Mutational analysis of a nanobody designed against ThiS

The target was ThiS, a sulfur carrier protein of thiamine biosynthesis, from an uncultured Shewanella species.

Target sequence: MMNENNILEKMIYFNDKAVNIQAQFTLMQLLKQQSIDPLSVALVVNQGVVPRSLWQTQVCQNEDRIDVFTVVAGG

Starting nanobody: QVQLQESGGGLVQAGGSLRLSCKASGITFSPDIMTWYRQAPGKERELVALIASGDRTRTVDSVKGRFTISRDNVQNTVYLEMNNLKPEDTAVYYCNAVEDSSGGQYWGQGTQVTVSS

Folding the sequences together gives this model.
Amino acid sequence: MMNENNILEKMIYFNDKAVNIQAQFTLMQLLKQQSIDPLSVALVVNQGVVPRSLWQTQVCQNEDRIDVFTVVAGG
Amino acid sequence: QVQLQESGGGLVQAGGSLRLSCKASGITFSPDIMTWYRQAPGKERELVALIASGDRTRTVDSVKGRFTISRDNVQNTVYLEMNNLKPEDTAVYYCNAVEDSSGGQYWGQGTQVTVSS
Repeated sequence: MMNENNILEKMIYFNDKAVNIQAQFTLMQLLKQQSIDPLSVALVVNQGVVPRSLWQTQVCQNEDRIDVFTVVAGG
Repeated sequence: QVQLQESGGGLVQAGGSLRLSCKASGITFSPDIMTWYRQAPGKERELVALIASGDRTRTVDSVKGRFTISRDNVQNTVYLEMNNLKPEDTAVYYCNAVEDSSGGQYWGQGTQVTVSS
């Protein structure tokens, strides 16, 4: 029998909490899953800030540590 | 040109305190997020603390309760107040600014912090 856990999920840490995600989730898809407005946040992955231009193409890796911070536009 | 200049590093005995400053110059915008990183000899650079709009902050567990990040948005300056310093805090501390609208990042040259036992 196939080991479905290896095919279906990765585990990442989102704001220090474990979250299961599909194997090919991008950072943008993760934000959607978490109901986070991508225009309102910045992302830090594994101690590096990830520019917004990469969010739709960068795939989450198993055990990635992803922190999200709210950013309010000036005004 | 955007430039970041760290200051406030130095030699301090364990248990002591230092306050680092990161002054941004050449900026015509307010940076959306500013971050302190550190790099100890022979180790990879690591995030220490960050601050975003609305004074939202994050510090790593190893410095939680000892380090406080803050921002003066009039002077475009970010501070890292470091208390109860330990020898393992010895590193070069770097300031980073992120412009989320363009994806641009800016780095300072670093300031040395040395904590003696």

The site comprised target strand residues A42, V44, F69 and T70, helical residues R52 and S53, and loop residues Q47, G48, V49, P51 and V71 to A73. Initially, binder framework residues Y37 and L47 hydrogen-bonded to target Q47, while binder L47, R58 and V98 rested against target V44, F69 and V49, respectively. Numbering is sequential along each chain and follows no antibody scheme. Nothing was measured in the laboratory; all structures and effects were computed. Each step mutated the working design, the best obtained up to that point.

Step 1. A52L, in CDR2, left predicted binding essentially unchanged. The alanine had made no stable contact, whereas leucine reached target V71, and binder D100 began to engage target R52. These additions brought no evident benefit, and the mutation was not retained.

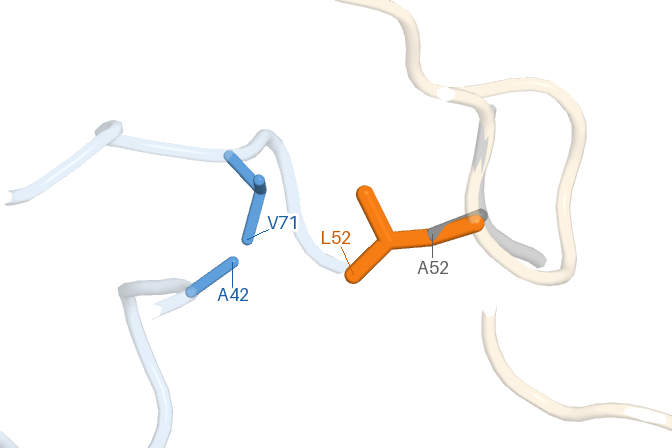
A52L near target A42 and V71, with the old binder overlaid on the new pose (old side chain gray, new orange, target residues blue). In every panel, a dashed line is a polar contact in that particular model; the text follows the consensus of the predictions, so the two can differ.

Step 2. With A52I, the nanobody was predicted to be neither a tighter nor a weaker binder. Isoleucine also reached target V71, and binder D100 again met target R52. Extra hydrophobic bulk here apparently offered little, so alanine stayed.

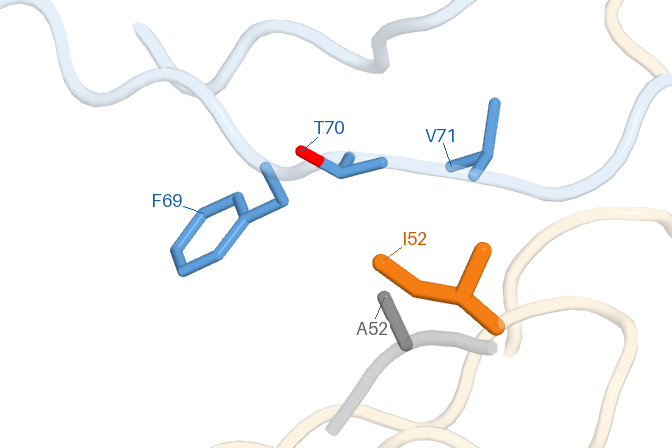
A52I near target F69, T70 and V71.

Step 3. The R56V variant, altered in CDR2, outperformed the working design in predicted binding and replaced it. Arginine had lacked a lasting contact, but valine lay against target V71, V72 and A73, a nonpolar stretch that plausibly suited it. Binder A52 also reached target V71, and binder D100 hydrogen-bonded to the backbone of target R52. Binder Y37 traded its hydrogen bond to target Q47 for contact with G48.

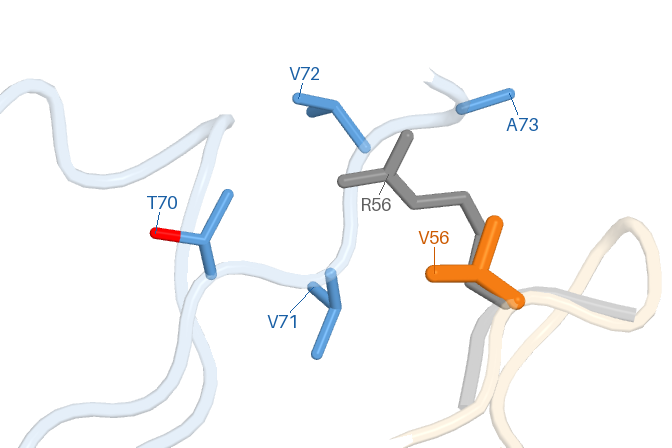
R56V beside target T70 to A73, with the old binder overlaid on the new pose.

Step 4. When the binder carried A52L, R58S, V98I and D100V, its expected affinity fell sharply, and the set was discarded. No reliable complex was obtained. Previously, binder A52 had touched target V71, R58 had met F69 and T70, and V98 had met V49 and P51. Binder D100 had formed a salt bridge with target R52 and backbone hydrogen bonds with R52 and S53. Valine could not keep that salt bridge, although no single mutation could be blamed.

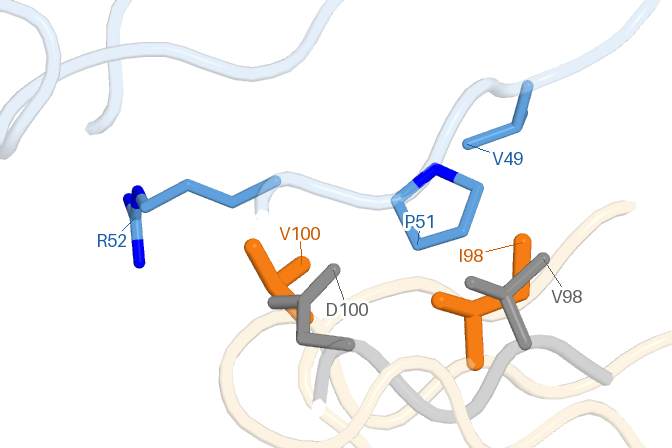
D100V and V98I near target V49, P51 and R52.

Step 5. D100S alone, in CDR3, weakened predicted binding and was rejected. The variant could not be placed on the target with confidence. Serine is small and polar but uncharged, so the loss suggested that pairing with target R52 mattered.

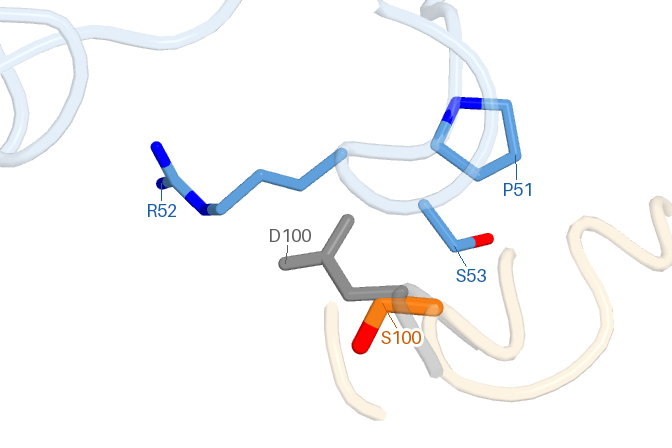
D100S near target P51, R52 and S53, with the variant overlaid on the earlier pose.

Step 6. Once T35E, R58F, D100V and S102G were introduced, the nanobody became a much weaker binder in the model, and none was kept. Its orientation became uncertain. Binder T35 and S102 had only grazed target V49 and S53, respectively, while binder R58 had lain against target F69 and T70. Removing the D100 charge was again a plausible, though not isolated, cause.

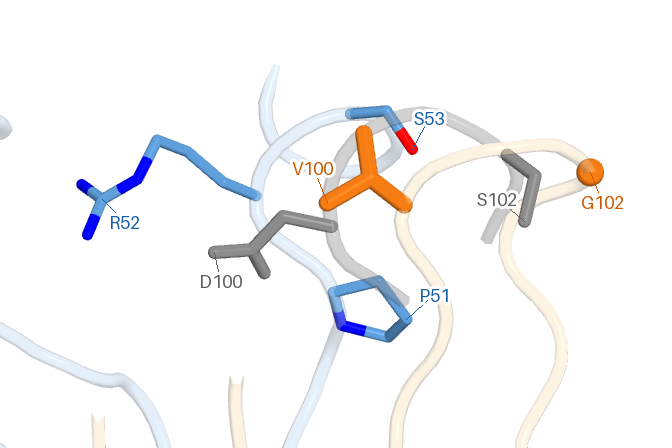
D100V and S102G near target P51, R52 and S53, with the variant overlaid on the earlier pose.

Step 7. The D100G variant fell far short of the working design in predicted binding and was dropped. No dependable binding mode emerged. Glycine offers nothing to pair with target R52, and its flexibility may also have loosened the backbone that bonded to target S53.

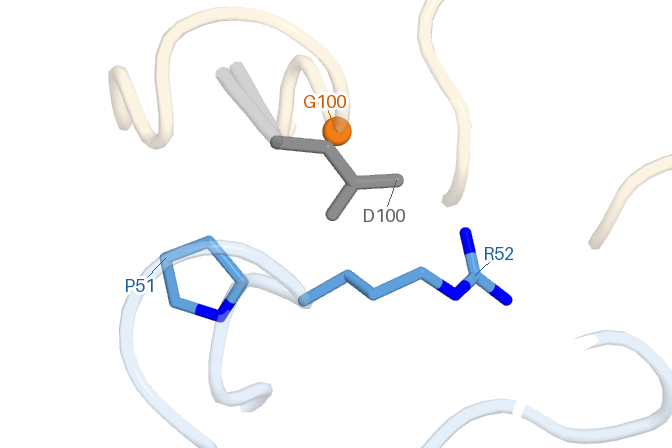
D100G near target P51 and R52.

Step 8. With D100Y, expected affinity dropped steeply, so aspartate remained. The complex was again poorly defined. A large aromatic residue thus served no better than the small ones, which pointed to their shared lack of negative charge opposite target R52.

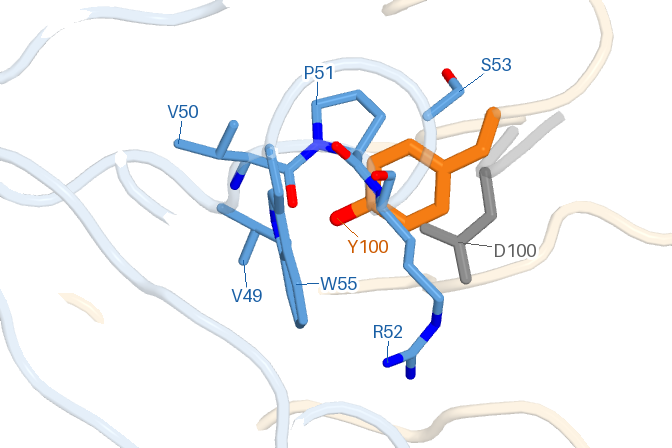
D100Y among target V49 to S53 and W55, with the variant overlaid on the earlier pose.

Step 9. G103D, also in CDR3, weakened computed binding and was not adopted. The glycine had hydrogen-bonded through its backbone to target S53, whereas the variant had no trustworthy placement. A side chain here may have crowded the target or disfavored the loop's conformation.

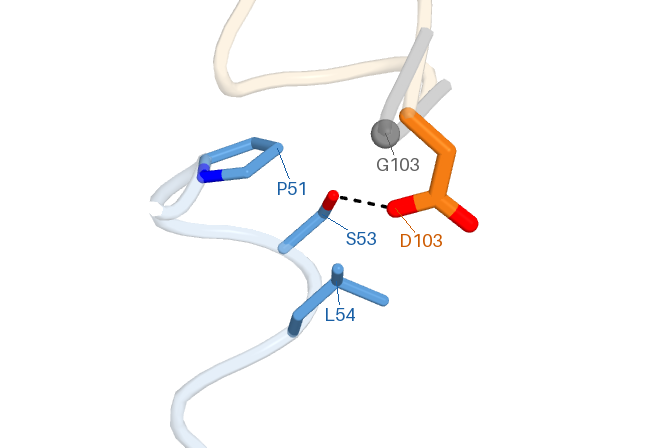
G103D near target P51, S53 and L54.

Step 10. Together, I33L, L50T, E99Y and S101R made the nanobody a far weaker predicted binder and were abandoned. Binder I33, in CDR1, had rested on target V49. The other three had only brushed the target: L50 at F69 and V71, E99 at P51, and S101 at S53. Without a credible complex, the loss could not be traced to any one of them.

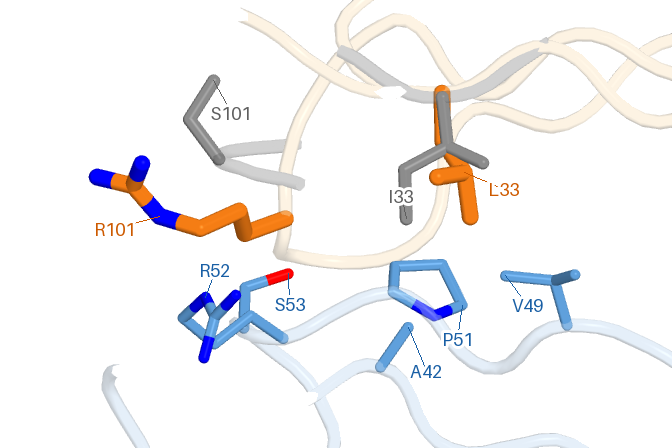
I33L and S101R near target A42, V49 and P51 to S53, with the variant overlaid on the earlier pose.

Step 11. The Q105I variant, altered in CDR3, surpassed the working design in modelled binding and succeeded it. Glutamine had hydrogen-bonded to the backbone of target V49; isoleucine instead settled against target P51, whose nonpolar ring probably suited it. Binder Y37 regained its hydrogen bond to target Q47 and left G48.

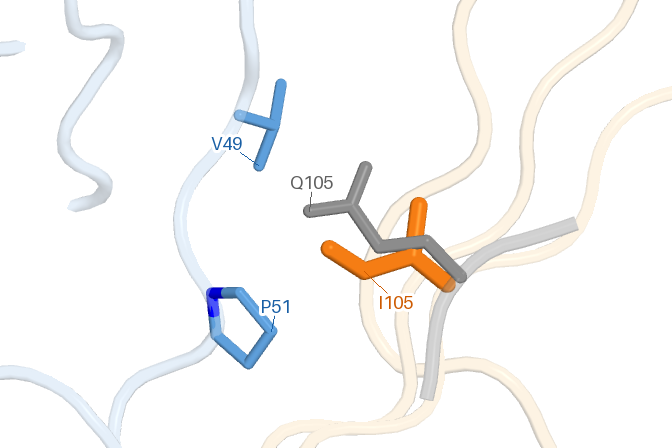
Q105I near target V49 and P51.

Step 12. When the binder carried R58K, in CDR2, its expected affinity held roughly steady, and arginine was kept. Lysine preserved the contact with target F69 and added one with T70. Either long, basic side chain seemed able to lie along the aromatic ring.

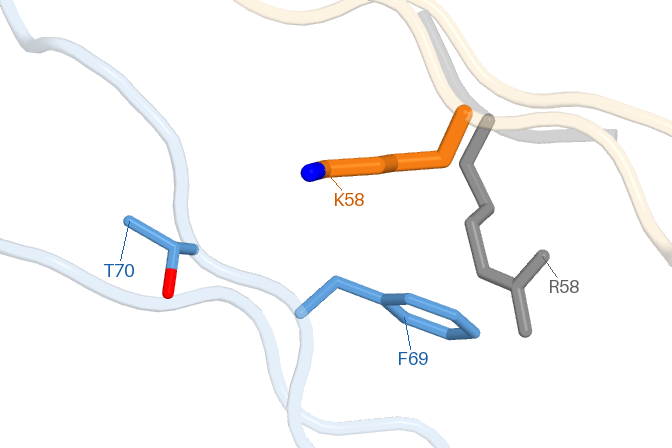
R58K near target F69 and T70.

Step 13. The reversion V56R weakened predicted binding, so valine stayed. Valine had been touching only target V71 at this stage, whereas arginine spanned V71 to A73, and binder T57 gained a backbone hydrogen bond with target V72. The added contacts did not explain the loss, but a charged, flexible side chain may have been costly on this nonpolar surface.

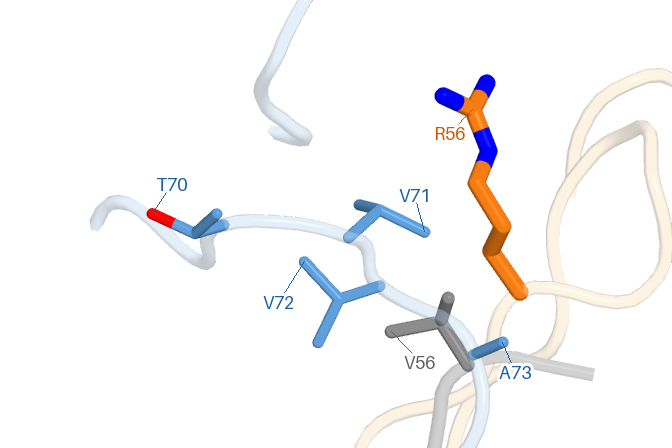
V56R beside target T70 to A73.

Step 14. Once D55G, R58H, E99L and G104A were introduced, the nanobody became a tighter predicted binder, and all four entered the working design. Binder H58 met target F69 as arginine had, binder positions 99 and 104 still only skimmed target P51, and binder position 55 still lacked a stable contact. The contacts therefore neither explained the gain nor singled out a mutation.

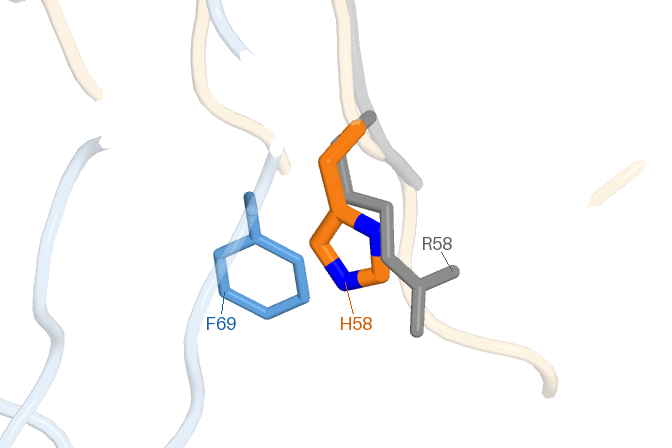
R58H beside target F69.

Step 15. The variant combining T35I, A52P, S102N and G103S greatly underperformed the working design in predicted binding and was set aside. Binder I35 pressed more fully on target V49, P52 kept the contact with V71, and N102 lost a marginal one with S53. Binder S103 touched target P51 and L54 and hydrogen-bonded to S53. However, binder I33 lost target V49, and binder D100 lost its backbone-to-backbone bond with target S53. The new contacts may have displaced more useful ones.

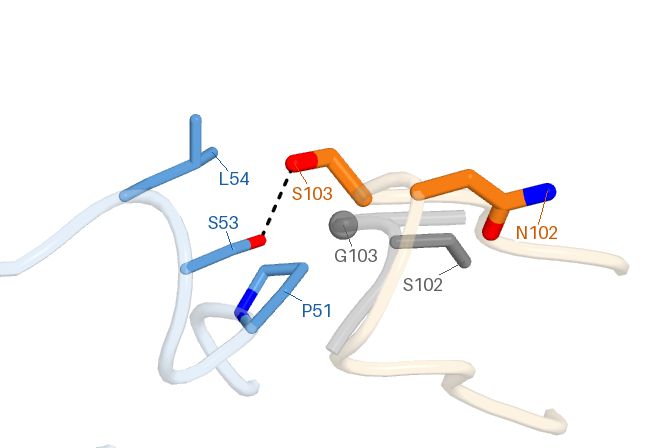
G103S and S102N near target P51, S53 and L54.

Step 16. With I33V, L50V, A52T and D100Q, expected affinity fell markedly, and the working design stood. No well-defined complex remained. Binder I33, L50 and A52 had contacted target V49, F69 and V71, respectively. Neutral glutamine could not reproduce the salt bridge to target R52, although the other mutations may have contributed.

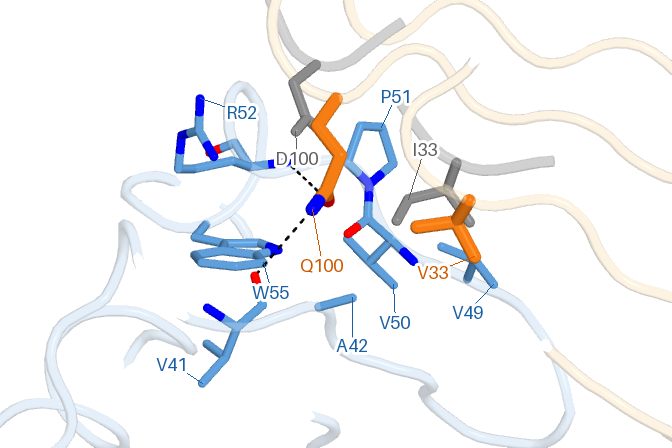
D100Q and I33V near target A42, V49, P51, R52 and W55.

The best design overall came from step 14 and carried D55G, R56V, R58H, E99L, G104A and Q105I. Its predicted binding far exceeded that of the starting nanobody, with moderate confidence in the modelled interface.

Final nanobody: QVQLQESGGGLVQAGGSLRLSCKASGITFSPDIMTWYRQAPGKERELVALIASGGVTHTVDSVKGRFTISRDNVQNTVYLEMNNLKPEDTAVYYCNAVLDSSGAIYWGQGTQVTVSS

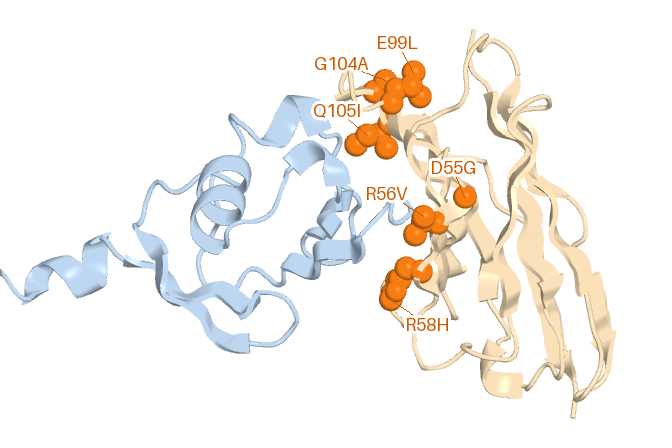
The final complex, with the target pale blue, the binder pale orange and side chains differing from the start as orange spheres.

The predictions favored a binder that combined one charged anchor with nonpolar packing. The anchor was binder D100, paired with target R52 and bonded to S53, supported by glycine at binder position 103. Branched hydrophobic residues were preferred at binder position 56, against target V71 and V72, and at 105, against target P51. Binder I33 and V98 covered target V49, and binder L50 and H58 covered target F69, with arginine and lysine also tolerated at 58. Binder Y37 and L47 held target Q47 through hydrogen bonds. Enlarging binder A52 brought no predicted gain. The changes to avoid were replacing D100, placing aspartate at 103 and restoring arginine at 56, the last showing that more contacts did not necessarily mean tighter predicted binding.